How do you hold on to a surface where aromatic and aliphatic side chains lie among carboxylates? A binder has to cover the greasy part while giving the charged groups either a partner or room for water. That was the problem posed by this site on a VOC domain-containing protein from Halobacteria.

Here is the target sequence: MGIAVESVRDAEPVLVALGCQKLLDDTVDDQFRWAYYRLGDGSRLELIEPTGADSFLTNYLDANGPGLHHVTLEVADIGAVVEAMEANGFSVVDYERRDEWSEAFVSPRNPTGTLFQLMEYHDAYERNRPHPPEELFVAGSRLSASDED

And here is the starting design, a 70-residue minibinder: SKSFKMTLEEADELLAIAMQWNADKKAGKEDATEDALKEAFKDSPPYQQFVEKGLSLSVFLFIALTYAMQ

Modelled complex:
Amino acid sequence: MGIAVESVRDAEPVLVALGCQKLLDDTVDDQFRWAYYRLGDGSRLELIEPTGADSFLTNYLDANGPGLHHVTLEVADIGAVVEAMEANGFSVVDYERRDEWSEAFVSPRNPTGTLFQLMEYHDAYERNRPHPPEELFVAGSRLSASDED
Amino acid sequence: SKSFKMTLEEADELLAIAMQWNADKKAGKEDATEDALKEAFKDSPPYQQFVEKGLSLSVFLFIALTYAMQ
Repeated sequence: MGIAVESVRDAEPVLVALGCQKLLDDTVDDQFRWAYYRLGDGSRLELIEPTGADSFLTNYLDANGPGLHHVTLEVADIGAVVEAMEANGFSVVDYERRDEWSEAFVSPRNPTGTLFQLMEYHDAYERNRPHPPEELFVAGSRLSASDED
Repeated sequence: SKSFKMTLEEADELLAIAMQWNADKKAGKEDATEDALKEAFKDSPPYQQFVEKGLSLSVFLFIALTYAMQ
């Protein structure tokens, strides 16, 4: 799930209290920060934060406040899901197949009104990481938020 | 004034183009290139703003997807 927030720093304690592990914290094209978290059942949550007043997320947050922005689904075979969505007349946008992962978006102009992000992780994703995500999270998550300033 | 300006109608038009391009690319059409997609967008005012900011196509499409939720 993708949650639009004013501040990842202020929102993260909610996810930590729910028992989530932090996997990633990065910035995309100077437009938004995203932080990924894993739940106990292996599902993922994402926080997205505007990087400044020029970000499109600032307008989104002004109109809607903090809350759900999109639903992210991890799928075993993204090509099959994209094909099924198209066969049923739903719009798929930005289908990209990369070495470590593949991604596609299903337009919110569908009967659920929901923006879906589809993700498939490939074998290279685990191979290119020297430590499991849970080890990295345990080693660094609270250090980076509280101690490393 | 402080961010992208895009109407729901503009978002719908851009996403219809992007959807068709994605389908063409998946079908293996050789002319479904990034340059072709940029060319299809070139006269769209939201795209012109995007070019001035130097953003990636994936970010532009994510922005359009966000405005389509209006």

Every structure and every shift in binding came from computation, not measurement.

In the starting model, the binder's fourth helix laid Phe62, Leu65, Thr66 and Met69 against a patch that included the target's Phe56, His69, Phe105 and Leu115. Its first helix ran past the target's Arg109, Val93 and Glu86. Each mutant was made from the best design so far, which I'll call the incumbent.

## Mutant 1: Met19Lys and Ala23Glu

What Met19Lys and Ala23Glu did to predicted binding was leave it about as it was. In the first helix, lysine rested against the target's Ser91 just as methionine had, while the new glutamate sat near the like-charged target Glu86. Binder Asn22 lost its hydrogen bond to the backbone of target Tyr95, at no evident net cost. The starting design remained the incumbent.

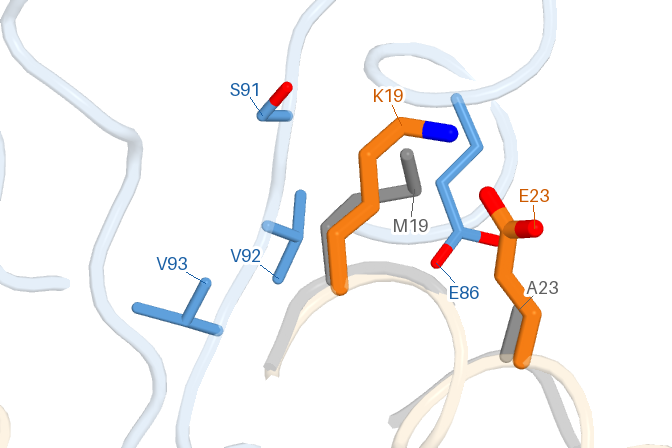
Met19Lys and Ala23Glu near the target's Glu86 and Ser91, with old side chains gray, new ones orange and target residues blue. The close-ups each come from a single predicted structure, whose polar contacts are dashed; a bond that most other predictions lack is treated as absent in the text.

## Mutant 2: Ala23Leu and Ala68Pro

Ala23Leu and Ala68Pro left the binder's modelled hold far looser than the incumbent's. Binder Ala23 had only grazed target Glu86, whereas Ala68 had nestled against target Pro108 and Arg109. The mutant could not be placed reliably. Proline lacks the amide hydrogen a helix uses, so it may have distorted the fourth helix, though neither edit was tested alone.

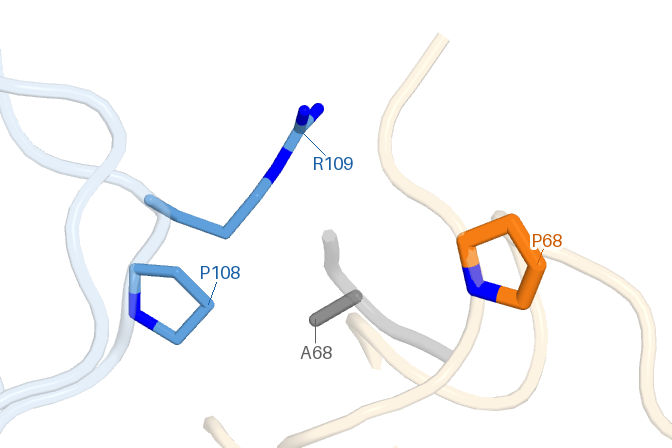
Ala68Pro beside the target's Pro108 and Arg109, with the mutant laid onto the earlier pose.

## Mutant 3: Phe62Val and Tyr67Ile

Swapping in Phe62Val and Tyr67Ile produced a far weaker predicted binder. On the fourth helix, Phe62 had reached the target's Phe32, Phe56, His69, His70 and Phe105, and Tyr67 had hydrogen-bonded to target Asn59. No trustworthy complex emerged. Valine presumably could not fill the ring's space, and isoleucine had no hydroxyl to offer.

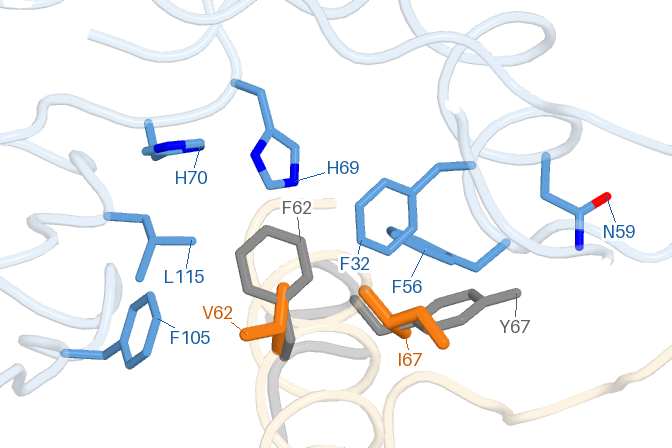
Phe62Val and Tyr67Ile among the target's Phe32, Phe56, Asn59, His69, His70 and Phe105.

## Mutant 4: Asp12Asn and Ala68Glu

What Asp12Asn and Ala68Glu did to computed binding was leave it essentially unchanged. Binder residue 12 traded its salt bridge with target Arg109 for simple contact, and binder Leu8 lost touch with that arginine. Meanwhile the new Glu68 kept alanine's contacts and added a hydrogen bond to target Ser107. Gain and loss may have cancelled, and neither edit was kept.

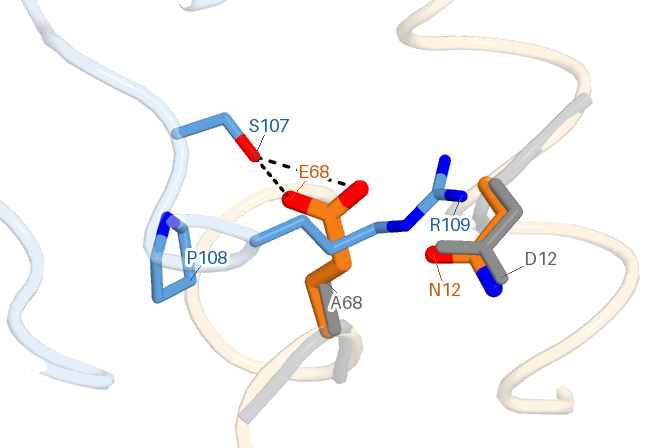
Ala68Glu and Asp12Asn around the target's Ser107, Pro108 and Arg109.

## Mutant 5: Leu55Gly and Thr66Ala

Leu55Gly and Thr66Ala left the predicted grip much looser. Leu55, in a binder loop, had leaned on target Gln31. Thr66 had fitted against target Phe56, Tyr60 and His69, hydrogen-bonding to the histidine. There was no dependable pose to inspect, but both edits removed packing surface, and alanine also gave up the hydroxyl.

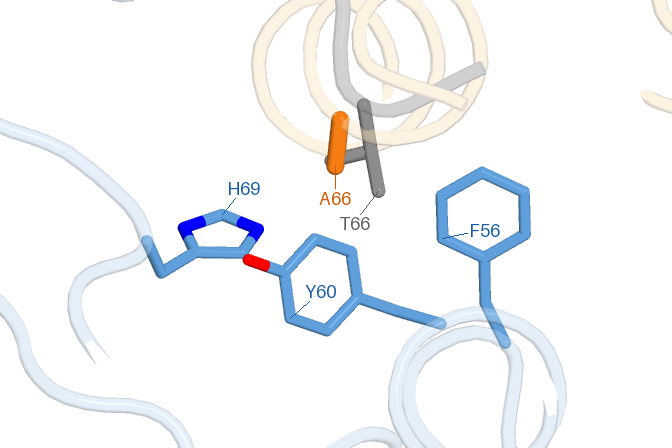
Thr66Ala facing the target's Phe56, Tyr60 and His69.

## Mutant 6: Phe4Lys

Swapping in Phe4Lys made the design a stronger binder in the prediction. In the binder's opening loop, Phe4 had hydrogen-bonded through its backbone to target Asn59. Lysine found no lasting partner, but binder Tyr67 gained contact with target Phe56. The benefit may therefore have been indirect. This mutant became the incumbent.

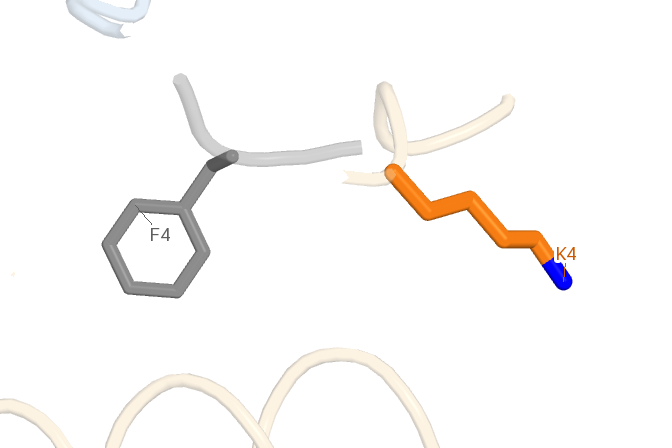
Phe4Lys, with the old binder laid onto the new pose and no target residue near enough to draw.

## Mutant 7: Met19Asp

What Met19Asp did to predicted binding was weaken it. Aspartate kept methionine's contact with target Ser91 and even added a hydrogen bond there, but it brought a negative charge close to target Glu86. Repulsion probably outweighed the new bond, which is a reason to inspect a polar group's neighbours as well as its partner.

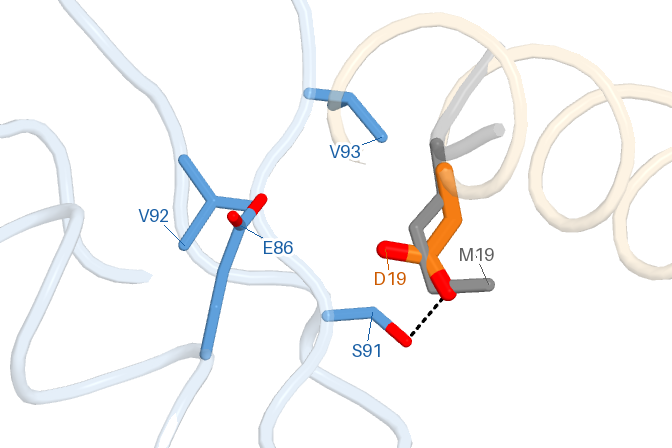
Met19Asp near the target's Glu86, Ser91, Val92 and Val93.

## Mutant 8: Lys5Leu

Lys5Leu left the computed hold looser than the incumbent's. The lysine, in the binder's opening loop, had lain against target Asn59, whereas leucine made no persistent contact. A long, polar side chain may have been better suited to this edge of an acidic target.

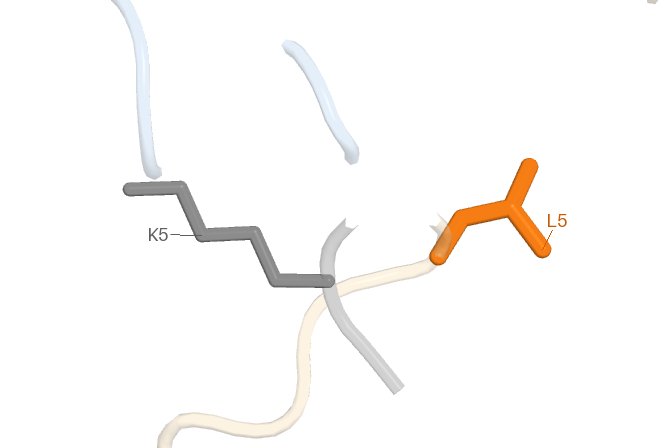
Lys5Leu, with the old binder superimposed on the new pose and no target residue within drawing range.

## Mutant 9: Met69Val

Swapping in Met69Val gave a binder expected to be far weaker. Near the end of the fourth helix, methionine had touched the target's His69, Pro108 and Leu115. Valine kept the proline and leucine but exchanged the histidine for target Tyr60. Being hydrophobic was apparently not enough: a short, branched side chain probably lacked methionine's reach.

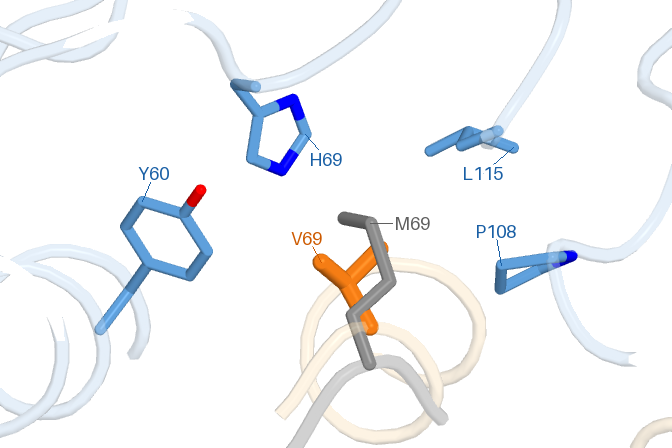
Met69Val among the target's Tyr60, His69, Pro108 and Leu115.

## Mutant 10: Asn22Asp

What Asn22Asp did to modelled binding was weaken it sharply. The first-helix asparagine had touched target Tyr95 and hydrogen-bonded to its backbone. Aspartate bonded instead to the backbone of target Asp94, close to that residue's negative charge. Binder Leu15 and Ala18 came off target Val93, and Met19 off target Ser91, suggesting that repulsion had displaced the helix.

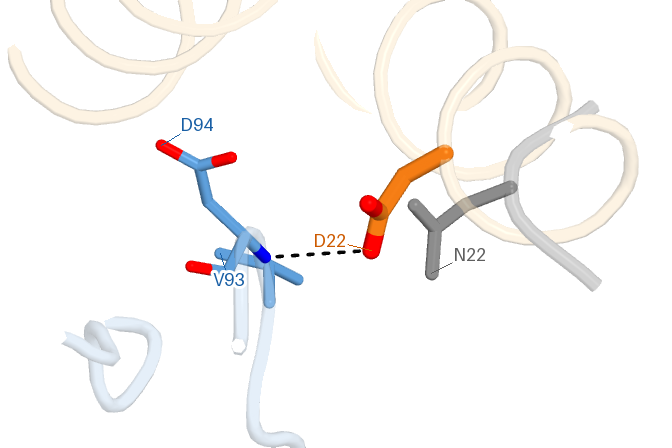
Asn22Asp beside the target's Val93 and Asp94, with the old binder laid onto the new pose.

## Mutant 11: Ser58Arg and Met69Arg

Ser58Arg and Met69Arg left the predicted hold far looser. Binder Ser58 had hydrogen-bonded to target Asp94, and Met69 had occupied the largely nonpolar niche by target Pro108 and Leu115. The mutant had no credible placement. Either arginine could have been too bulky, and the second may also have put a charge where it could not be solvated.

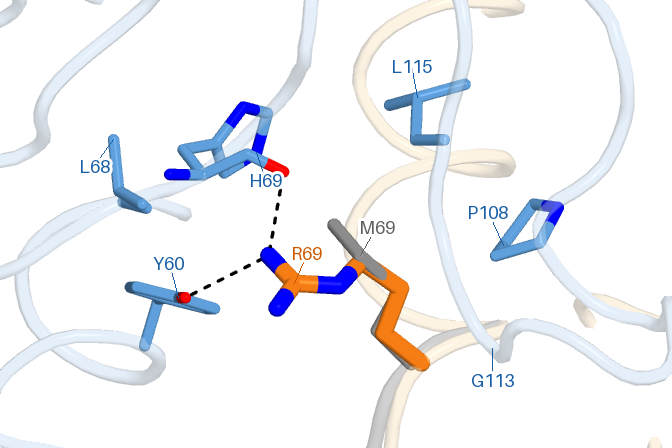
Met69Arg with the target's Tyr60, His69, Pro108 and Leu115.

## Mutant 12: Lys25Glu and Leu65Phe

Swapping in Lys25Glu and Leu65Phe made a much weaker binder in the model. Reversing the charge at binder position 25 removed a salt bridge to target Glu96. On the fourth helix, phenylalanine kept leucine's contacts with target Val93, Phe105 and Leu115, but touched Pro108 in place of Ser107. Binder Leu15 and Lys26 lost their packing on target Val93 and Val82, respectively. This pair alone could not show which edit mattered.

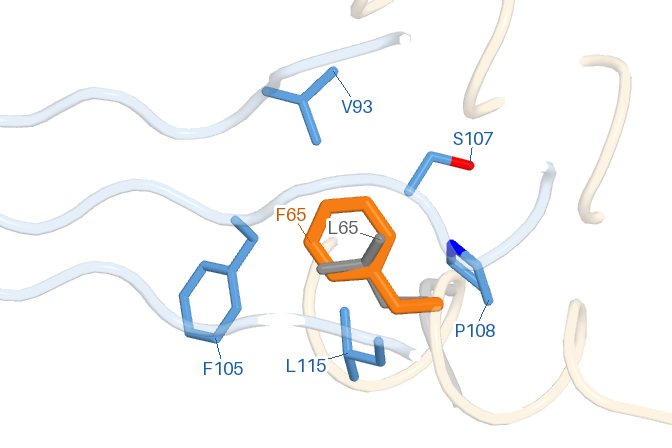
Leu65Phe against the target's Val93, Phe105, Ser107, Pro108 and Leu115.

## Mutant 13: Ser58Leu

What Ser58Leu did to predicted binding was weaken it greatly. Early in the fourth helix, serine's hydrogen bond to target Asp94 gave way to mere contact, and binder Lys26 left target Val82. Leucine likely crowded the carboxylate and screened it from water while offering no polar partner in return.

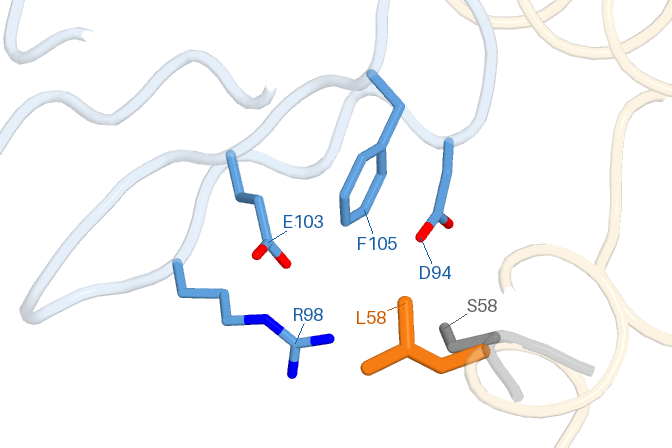
Ser58Leu near the target's Asp94, Arg98, Glu103 and Phe105.

## Mutant 14: Leu65Phe

Leu65Phe on its own left the modelled grip far looser. The ring kept all of leucine's partners and added target Pro108. Yet binder Leu15 and Lys26 again lost their packing, and Ser58 lost its bond to target Asp94, even as binder Met19 and Trp21 picked up contacts. The larger side chain seems to have acted as a wedge, spoiling the fit elsewhere.

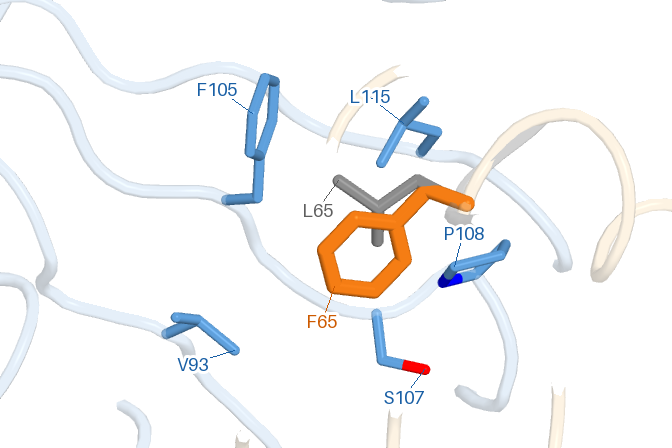
Leu65Phe surrounded by the target's Val93, Phe105, Ser107, Pro108 and Leu115.

## Mutant 15: Leu8Arg and Leu65Phe

Swapping in Leu8Arg and Leu65Phe yielded a far weaker predicted binder. Leu8, on the first helix, had rested on target Arg109, so arginine set like charges side by side. Phenylalanine again reached target Pro108, with the same losses at binder Leu15, Lys26 and Ser58. Since Leu65Phe alone had caused a large drop, the arginine's own cost remained uncertain.

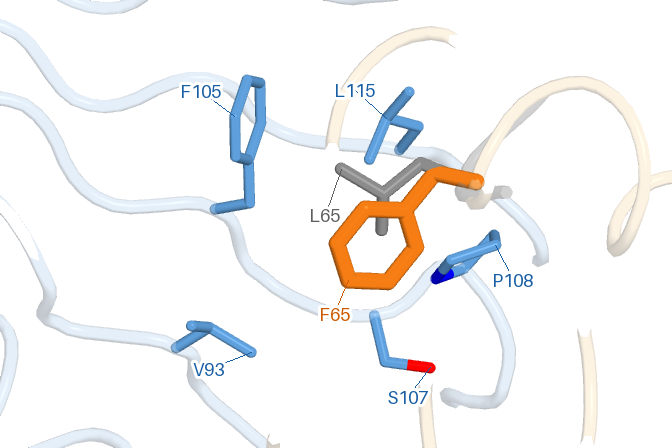
Leu65Phe with the target's Val93, Phe105, Ser107, Pro108 and Leu115.

## Mutant 16: Ser3Glu and Met19Ser

What Ser3Glu and Met19Ser did to computed binding was strengthen it. Ser3, in the binder's opening loop, had had no stable partner, and glutamate only brushed target Asp54 and Ser55. Serine at position 19 touched target Ser91 as methionine had, while binder Leu55 lost contact with target Asp29. These contacts did not explain the gain, and neither edit could be credited alone. Both were carried into the new incumbent.

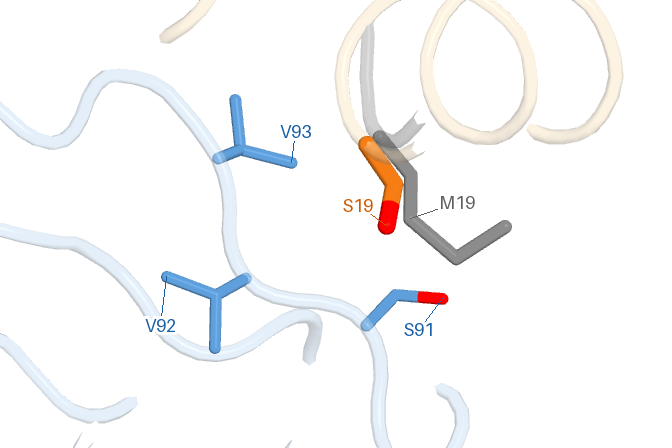
Met19Ser beside the target's Ser91, Val92 and Val93.

## Mutant 17: Leu8Pro and Asn22Phe

Leu8Pro and Asn22Phe left the predicted hold looser than the new incumbent's. Proline scarcely reached target Arg109, where leucine had packed. Phenylalanine lay on target Val93 and Asp94, giving up asparagine's hydrogen bonds to target Glu86 and the Tyr95 backbone. The lost bonds, a proline in the first helix, or both could have been responsible.

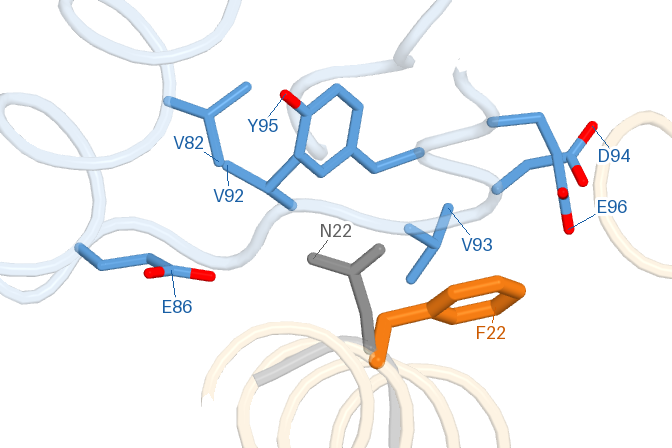
Asn22Phe near the target's Glu86, Val93, Asp94 and Tyr95.

## Mutant 18: Lys5Leu and Tyr67Met

Swapping in Lys5Leu and Tyr67Met left a binder computed to be far weaker. Lys5 had by now only skimmed target Asn59, and leucine found target Phe56. But methionine lost both tyrosine's contact with that phenylalanine and its hydrogen bond to that asparagine, and neighbouring binder Ala68 left target Pro108 and Arg109. Losing the tyrosine plausibly mattered, although Lys5Leu had earlier carried a cost alone.

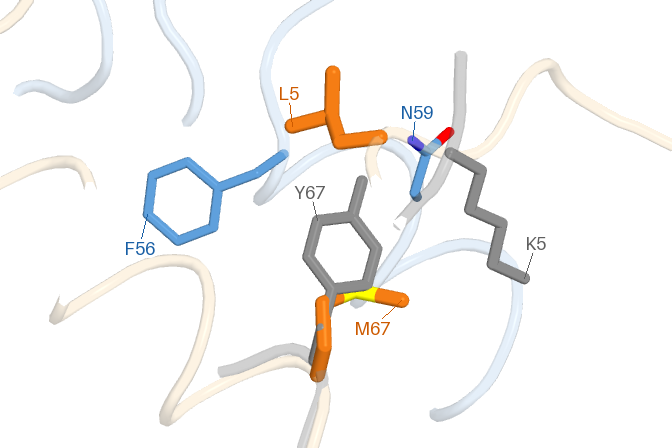
Lys5Leu and Tyr67Met by the target's Phe56 and Asn59.

## Mutant 19: Asn22Val and Leu55Gly

What Asn22Val and Leu55Gly did to predicted binding was weaken it severely. Valine touched target Val92 and Val93 but could not replace the amide's hydrogen bonds. Glycine gave up leucine's contact with target Gln31 and hardly reached target Asp29. It may also have made the loop floppier, but the two effects were not separated.

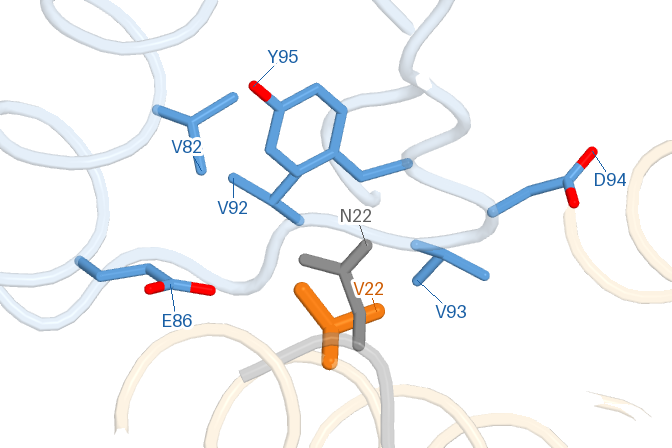
Asn22Val near the target's Glu86, Val92, Val93 and Tyr95.

## What the predictions favored

The best design overall was mutant 16, which carried Ser3Glu, Phe4Lys and Met19Ser and was predicted to bind better than the start, with a confidently modelled interface.

Here is its sequence: SKEKKMTLEEADELLAIASQWNADKKAGKEDATEDALKEAFKDSPPYQQFVEKGLSLSVFLFIALTYAMQ

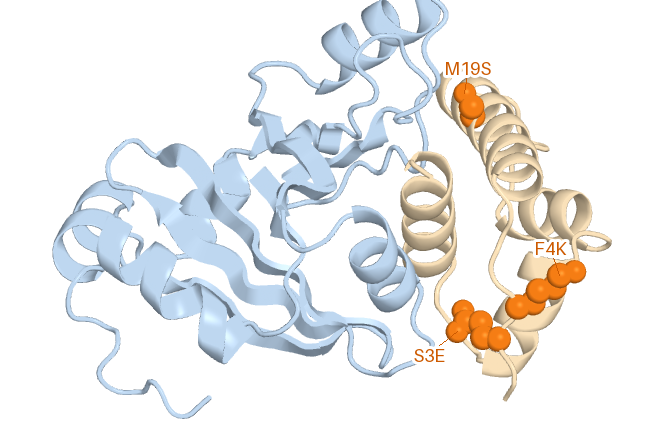
The whole final complex, with the target pale blue, the binder pale orange and the side chains changed by Ser3Glu, Phe4Lys and Met19Ser as orange spheres.

So what did this target want? The gains came at the margins, while the binder's fourth helix carried the core of the interface. There the predictions favored a small hydrogen-bonding side chain at 58 for target Asp94, leucine over a bulkier ring at 65, and a long, flexible, nonpolar methionine at 69. With less certainty, because those edits came in pairs, they favored an aromatic ring at 62, threonine at 66, tyrosine at 67 and leucine at loop position 55.

On the binder's first helix, they favored a neutral amide at 22, able to bond to target Glu86 and the Tyr95 backbone, with binder Leu15 and Ala18 seated on target Val93. Position 19 accepted serine or lysine within paired edits, and the opening loop did better with lysine than with the hydrophobic alternatives at 4 and 5.

The predictions argued against aspartate at binder positions 19 and 22, near the target's carboxylates, against shortening or enlarging the well-fitted core side chains, and probably against proline in either contact helix. They favored a close nonpolar fit at the centre, with the hydrogen bonds around it kept intact.